# A nanobody against a Bacillaceae recombinase family protein

The starting design was a nanobody of 117 residues, modelled against a recombinase family protein from Bacillaceae, possibly a single domain of it. The complexes were all predicted, and each effect on binding was inferred from the computed interface, with nothing measured.

Target sequence: MFRQLKLAVGYIRTASLETDVENIVRLKQERISRYCTTRSILIEEIIVDRGSSGLSPLVMRIGGGMLIDYIMKGETDCIVVHHLFELSRDIEELHCLLKIFKEKGITLIDLSILDSEKML

Starting nanobody: EVQLVESGGGLVQPGGSLRLSCAASGGSISDFPLGWFRQAPGKEREFVAAINVAPDNMAYADSVKGRFTISADNSKNTAYLQMNSLKPEDTAVYYCAKRKGLRASDWGQGTLVTVSS

Predicted starting complex, target first:
């Protein structure tokens, strides 16, 4: 086990089955990859839930279930999202997830916040 | 299932450069993450660098950042580790391996790099 290596899992959720959804996903994947490479964070996986409601439980989404598995097994140091609401639009679920992240030492990286900080 | 063969090791003076190769067979390097690791005498094997080809993503250990560069050539099914500004503490057997999480498998036989005057 090589603890020098910092790992991330990316998570993307799209709300619709648009004809251009794959281009949107590709651009989001590229942005997650660029962020992580700049910081020498290795991406274990970028999980994508296409056409999934943010009000459905994360565990009930195919990709969301995979993300929960990474979290519960302690197989990631970071979770990278474009916006917190990709994880869930259910405020109670979000609070529970953030508590779990703190307990497991998982850093949540919300790229929308970083973009706001760079807009001067 | 995948076989990895390292080459390019040798004796080099401090400040010198070497390029290591990791040739893969039995699978495409675009289908799995690759890592370079090293083991100095009497020490545990440690992470050096890793590359994912899809998504395109690279990571380095702090001790080599800025001096080492990992790359891949899909047409040759080979990953490379360019090592510049070599120091005596870089002396080790270097291994290429298939990576999953913090674990590695399908290790090559290793190639010895000695940095000494």
């Amino acid at each position: 086990m090589f603890r020098q290596l910092k790992l991330a899992v990316g998570y993307i959720r799209t709300a619709s089955l648009e004809t251009d959804v794959e281009n949107i996903v590709r651009l989001k994947q590229e942005r997650i990859s660029r962020y992580c490479t700049t910081r020498s964070i290795l991406i274990e996986e970028i999980i994508v839930d296409r056409g999934s409601s943010g009000l459905s439980p994360l565990v009930m989404r195919i990709g969301g279930g995979m993300l929960i598995d990474y979290i519960m097994k302690g197989e990631t140091d970071c979770i990278v999202v474009h916006h917190l609401f990709e994880l869930s639009r259910d405020i109670e679920e979000l609070h529970c997830l953030l508590k779990i992240f703190k307990e497991k030492g998982i850093t949540l990286i919300d790229l929308s916040i970083l973009d706001s900080e760079k807009m001067l | 299932e995948v076989q990895l063969v390292e080459s390019g090791g040798g004796l080099v003076q401090p400040g010198g450069s070497l390029r290591l190769s990791c040739a893969a067979s039995g699978g495409s390097i675009s289908d799995f993450p690759l890592g370079w690791f090293r083991q100095a005498p009497g020490k545990e094997r440690e992470f050096v660098a890793a590359i994912n080809v899809a998504p395109d993503n690279m990571a380095y250990a702090d001790s080599v950042k800025g001096r080492f560069t990992i790359s891949a050539d899909n047409s040759k099914n080979t990953a490379y580790l360019q090592m510049n500004s070599l120091k005596p503490e870089d002396t080790a057997v270097y291994y290429c391996a298939k990576r999953k999480g913090l674990r590695a498998s399908d290790w090559g036989q290793g190639t010895l790099v000695t940095v000494s005057s």

Residues are numbered sequentially along each chain, without an antibody scheme. The nanobody's CDR2 lay along the target from Thr37, in a helix, through the loop of Ser40 to Glu44, to Ile46 in a strand. Its CDR3 reached both that loop and the target's N-terminal segment. The framework joined in too, with Phe37, Phe47 and Trp107 gathered around the target's Phe2.

## CDR2 and the loop around target Leu42

The first variant changed the nanobody's asparagine 57 to phenylalanine, and the modelled interaction became far weaker. This CDR2 asparagine had hydrogen-bonded to the target's Thr37 and to the backbone of Ile41 and Ile43, while resting against Leu42 and Ile43. A phenyl ring is bulkier and cannot make those bonds, which may be why no reliable placement was found. The starting design was kept.

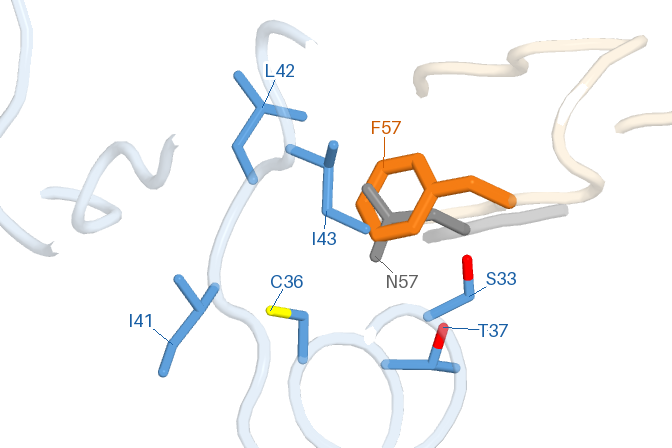
Asparagine 57 (gray) to phenylalanine (orange), with target residues including Thr37, Ile41 and Ile43 in blue. Only one of the repeated predictions is pictured each time, with dashes for its possible hydrogen bonds; the text follows the consensus of the predictions, so the two can differ.

Changing alanine 59 to isoleucine, also in CDR2, left the modelled interaction about the same. Alanine had touched the target's Ser40 and Leu42; isoleucine added Ile41, and the nanobody's Pro33 met Leu42. However, the backbones of its Met58 and Tyr60 lost their hydrogen bonds to target Thr37 and Ser40. Gains and losses apparently cancelled, and alanine stayed.

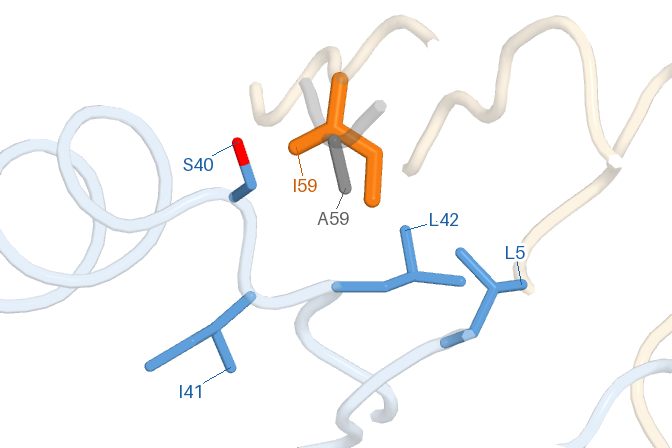
Alanine 59 to isoleucine, beside target Ser40, Ile41 and Leu42.

Next door, methionine 58 to histidine made no real difference to the modelled interaction and was set aside. Both residues leaned on the target's Thr37 and hydrogen-bonded to it through their backbone. Such a bond can survive a change of side chain, which probably explains the tolerance.

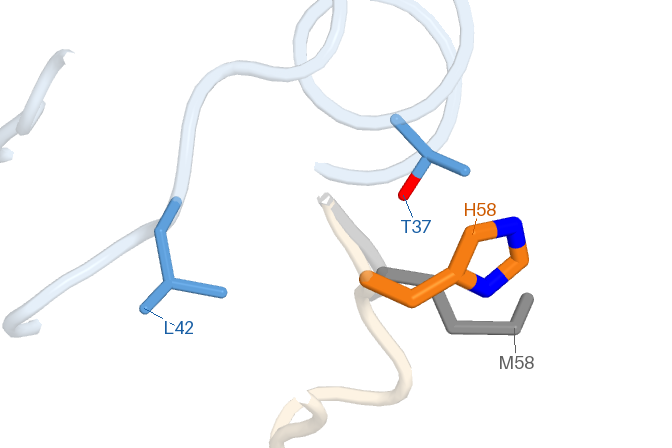
Methionine 58 to histidine, with target Thr37 and Leu42.

With asparagine 57 to leucine, the modelled interaction weakened sharply, and the edit was dropped. Leucine is close to asparagine in size but lacks the amide that had bonded to the target's Thr37 and loop backbone. The complex could not be predicted with confidence, suggesting that filling the space was not enough.

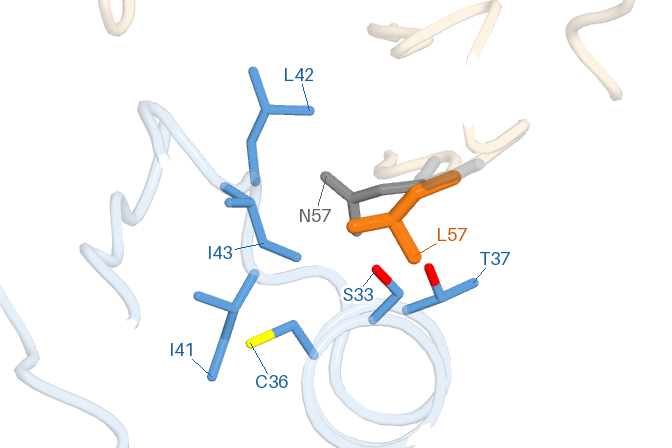
Asparagine 57 to leucine, laid onto the earlier design's pose beside target Thr37, Ile41 and Ile43.

Elsewhere in CDR2, asparagine 52 to valine made the modelled interaction weaker. Asparagine had hydrogen-bonded to the backbone of the target's Ile43, a residue that valine only grazed. Other contacts shifted: the nanobody picked up target Ser33 and Glu75 but lost some packing against Phe2, Thr37 and Leu42. The new contacts seemingly did not repay the losses, and Asn52 was retained.

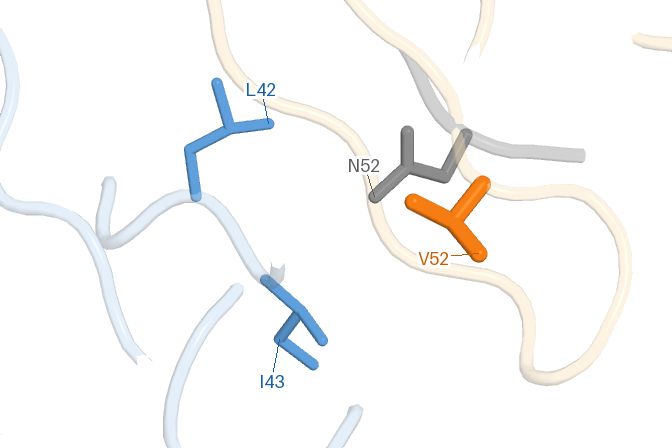
Asparagine 52 to valine, next to target Leu42 and Ile43.

The variant taking asparagine 57 to threonine had a much weaker modelled interaction and was discarded. It gave no trustworthy pose to inspect. Threonine is polar, but its short side chain probably could not span the target's Thr37 and loop backbone as the amide had, with its separate donor and acceptor groups.

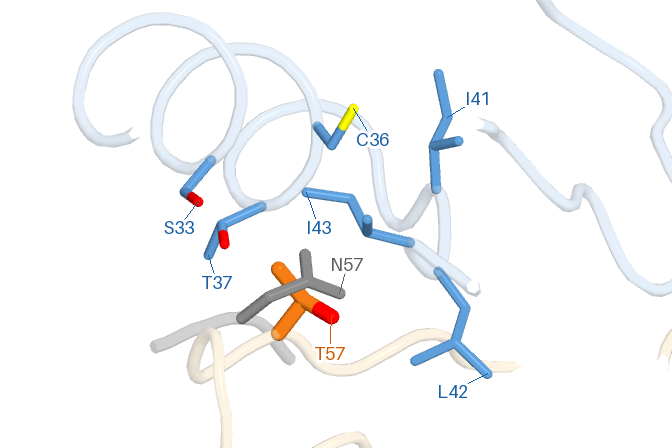
Asparagine 57 to threonine, near target Thr37, Ile41 and Ile43.

Changing asparagine 57 to valine also weakened the modelled interaction greatly. Valine branches close to the backbone and offers no side-chain hydrogen bonds to the target's Thr37, Ile41 or Ile43, a plausible reason why the nanobody's position became uncertain. The starting design remained the best so far.

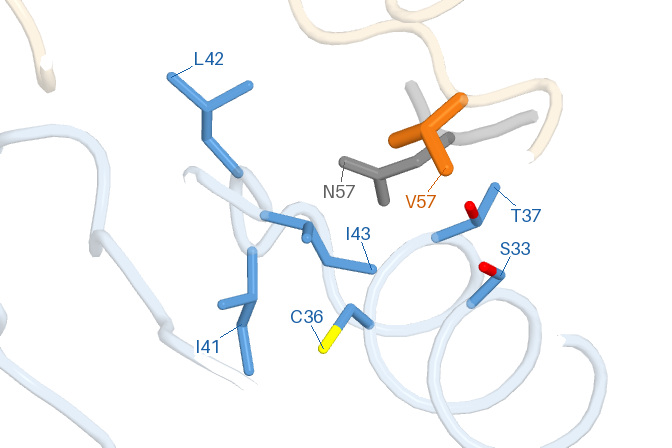
Asparagine 57 to valine, with target Thr37 and Ile41 through Ile43.

When the edit was asparagine 52 to isoleucine, the modelled interaction came out far weaker, and the variant was rejected. Like valine at this position, isoleucine could not replace the side-chain bond to the target's Ile43 backbone. Its extra bulk may have added to the cost, although without a dependable structure that remained a guess.

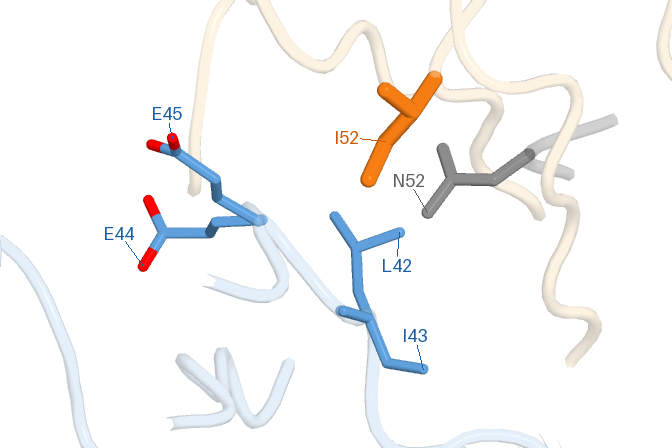
Asparagine 52 to isoleucine, alongside target Leu42 through Glu45.

At the start of CDR2, alanine 50 to proline produced a large weakening of the modelled interaction. Alanine had sat against the target's Leu42, whereas the variant found no convincing arrangement. Proline restricts the backbone and removes its amide hydrogen, so it may have distorted the support for CDR2. Alanine was kept.

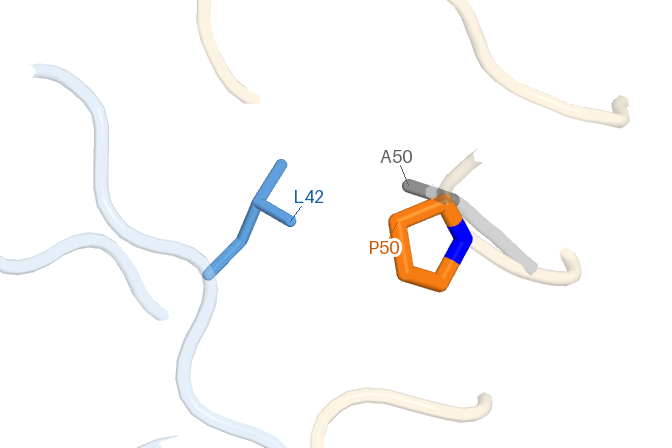
Alanine 50 to proline, laid onto the earlier design's pose next to target Leu42.

## The target's N-terminal segment and the Leu42 loop

In CDR3, leucine 102 to asparagine left the modelled interaction essentially level. Leucine had touched the target's Arg3, Leu5 and Leu7 and shared a backbone hydrogen bond with Phe2. Asparagine gave these up for contact with target Met1, while the nanobody's Arg99 reached Leu5. The contacts did not readily explain why so much change cost so little. The edit was not carried forward.

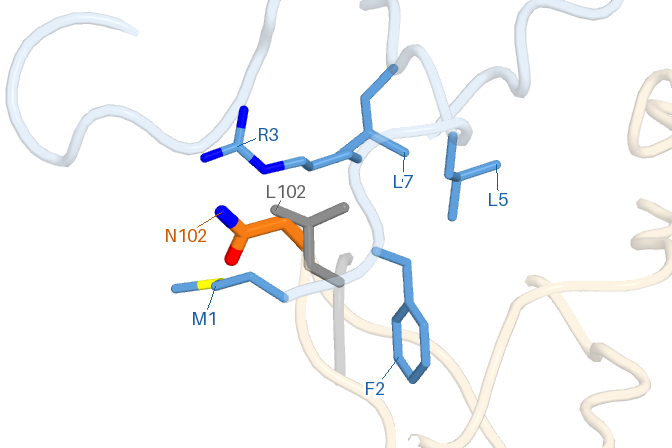
Leucine 102 to asparagine, among target Met1, Phe2, Leu5 and Leu7.

Back in CDR2, asparagine 57 to alanine made the modelled interaction much weaker and was not adopted. Again, no credible pose emerged. Since alanine is too small to crowd the target, the likeliest explanation across the substitutions here was loss of the amide's hydrogen bonds.

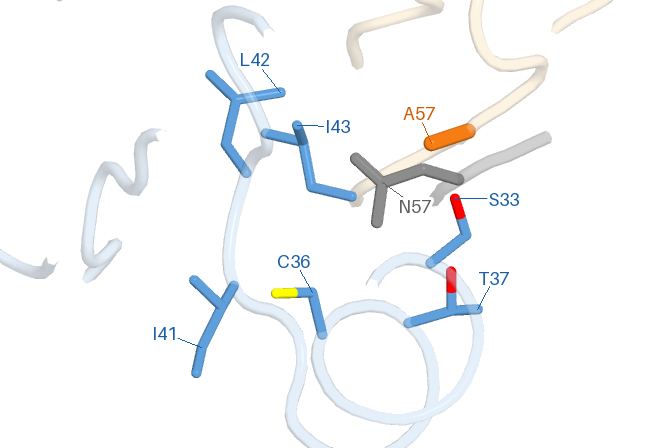
Asparagine 57 to alanine, facing target Thr37, Ile41 and Ile43.

After a change of leucine 102 to valine, the modelled interaction held about steady. Valine preserved the backbone bond with the target's Phe2 and the contact with Leu7, and exchanged Arg3 and Leu5 for Met1. This looked like an even trade of packing, and the starting design still stood.

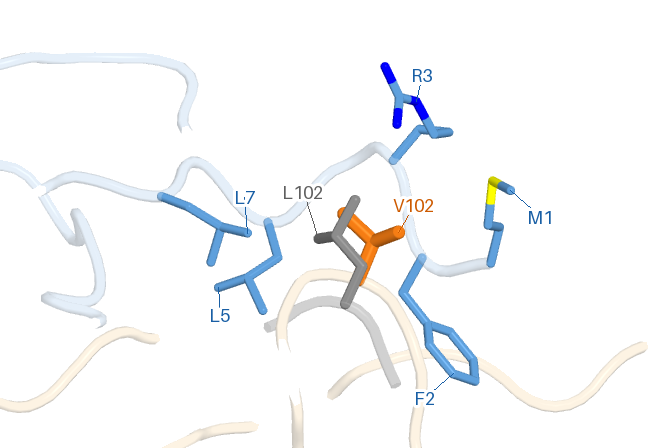
Leucine 102 to valine, with target Met1, Phe2 and Leu7.

Changing leucine 102 to histidine strengthened the modelled interaction. Like valine, histidine touched the target's Met1 and Leu7 and kept the backbone bond with Phe2, but it also hydrogen-bonded to Asp77 and the backbone of Leu5. The nanobody's Arg99 gained contact with Leu5 as well. Histidine's ring offers both a packing surface and polar nitrogens, a combination that probably suited this site better than leucine, valine or the smaller asparagine. This variant became the best design so far.

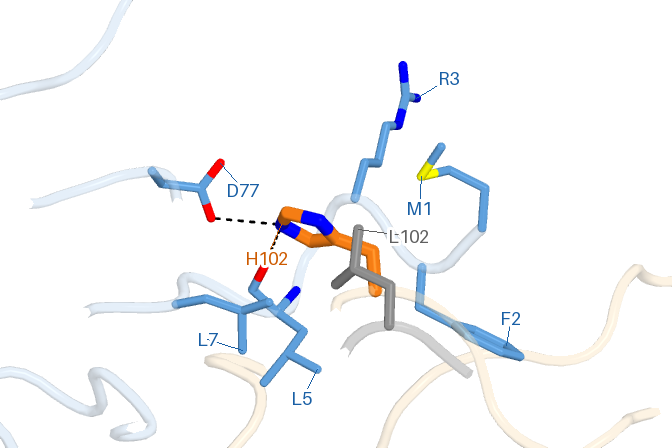
Leucine 102 to histidine, among target Met1, Phe2, Leu5, Leu7 and Asp77.

## Around the target's Glu44 to Ile46

With His102 in place, proline 55 to phenylalanine in CDR2 made the modelled interaction far stronger. In the best design so far, proline had touched the target's Ile43 and Ile46. Phenylalanine kept both, extended to Glu45, and hydrogen-bonded through its backbone to Ser33 in the target's helix. A broader nonpolar surface and a backbone freed from proline's ring may both have helped.

Elsewhere, the nanobody's Pro33 gained contact with target Leu42, while its Arg99 lost both Leu42 and a salt bridge to target Glu44, and its His102 lost the bond to target Leu5. Despite those losses, Phe55 was carried forward with His102.

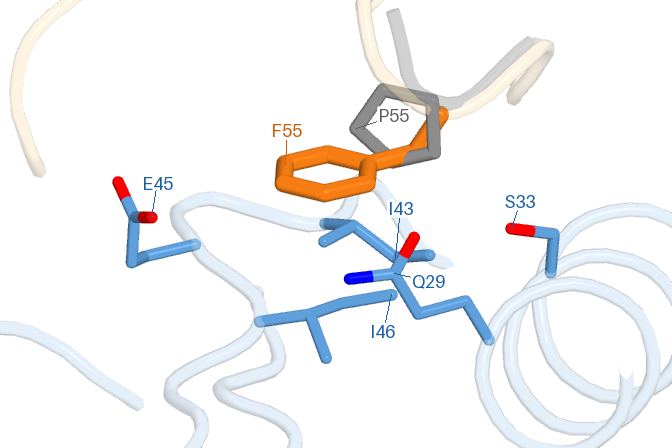
Proline 55 to phenylalanine, beside target Ser33, Ile43, Glu45 and Ile46.

In CDR3, lysine 100 to leucine scarcely altered the modelled interaction. Lysine had formed a salt bridge with the target's Glu75, whereas leucine found no consistent partner, and the nanobody's Met58 lost its packing against target Thr37. The salt bridge apparently contributed little, as often happens when water competes for the charges. Lysine stayed.

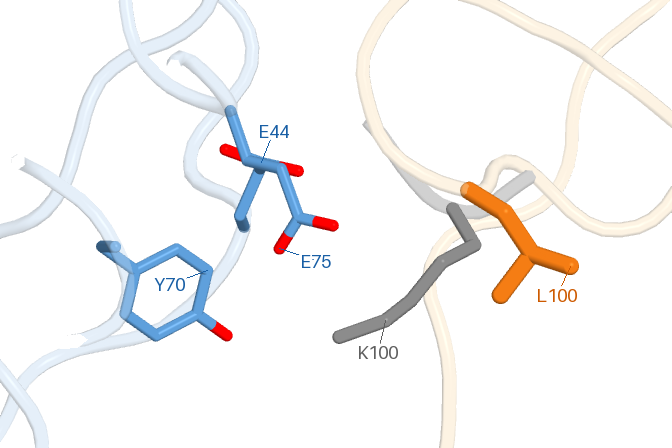
Lysine 100 to leucine, with target Glu44, Tyr70 and Glu75.

## The patch formed by target Leu5 and Leu42

Taking alanine 59 to tyrosine in CDR2 left the modelled interaction far weaker than in the best design so far. Tyrosine added the target's Leu5 and Ile41 to the existing contacts with Ser40 and Leu42. Yet the nanobody's Met58 lost its backbone bond and packing with target Thr37, and its Pro33 left Leu42. Isoleucine had also disrupted Met58 without a net penalty, so that loss alone was no explanation; perhaps the larger ring wedged the surfaces apart. The edit was dropped.

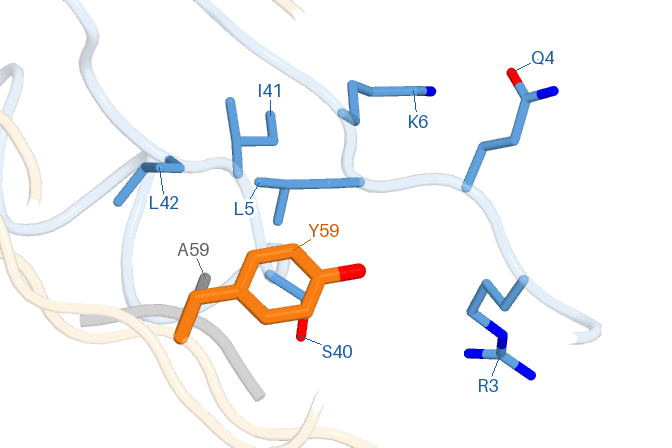
Alanine 59 to tyrosine, near target Leu5, Ser40, Ile41 and Leu42.

With arginine 99 to isoleucine in CDR3, the modelled interaction grew stronger. Arginine, by then without its salt bridge, had touched only the target's Leu5. Isoleucine lay against both Leu5 and Leu42, and a compact nonpolar side chain plausibly suited these leucines better than a charged one. The nanobody also gained contacts from Ala59 to target Ile41 and from Ala104 to target Phe2, plus a backbone hydrogen bond from Asp62 to target Gln4, although its Phe47 parted from Phe2. The edit was kept.

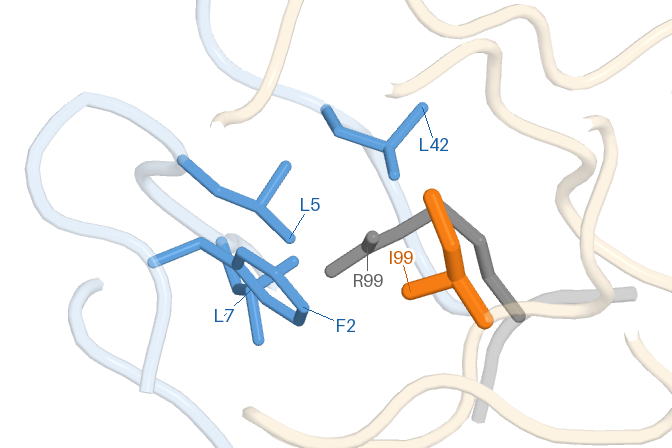
Arginine 99 to isoleucine, among target Phe2, Leu5, Leu7 and Leu42.

## The interface as a whole

The best design overall combined leucine 102 to histidine, proline 55 to phenylalanine and arginine 99 to isoleucine. Its modelled interaction was far stronger than that of the starting design, and its interface was predicted with confidence.

Final nanobody: EVQLVESGGGLVQPGGSLRLSCAASGGSISDFPLGWFRQAPGKEREFVAAINVAFDNMAYADSVKGRFTISADNSKNTAYLQMNSLKPEDTAVYYCAKIKGHRASDWGQGTLVTVSS

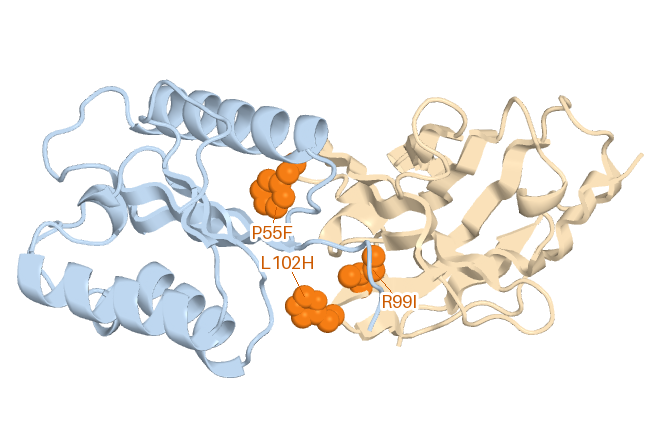
The final complex, with the target in pale blue, the nanobody in pale orange, and its Phe55, Ile99 and His102 side chains as orange spheres.

So what did this target want from a binder? The predictions favored polar partners for the backbone of its Leu42 loop, supplied by the nanobody's Asn52 and Asn57, with Asn57 also bonding to target Thr37. Around these, they favored phenylalanine at 55 against the target's Ile43, Glu45 and Ile46, and isoleucine at 99 across its Leu5 and Leu42, at least once arginine's salt bridge had gone. At 102 they favored histidine, which could both rest on the target's N-terminal segment and bond to Asp77. The framework aromatics covered target Phe2 and Leu5, though no edit tested them.

The predictions tolerated the substitutions tried at nanobody positions 58 and 100. They argued against replacing either asparagine, introducing proline at 50, or placing a residue as large as tyrosine at 59. Above all, they cautioned against reading a loop rich in isoleucine and leucine as a call for nonpolar partners everywhere: extra packing was favored where it left the hydrogen bonds to that loop's backbone intact and fitted the space available.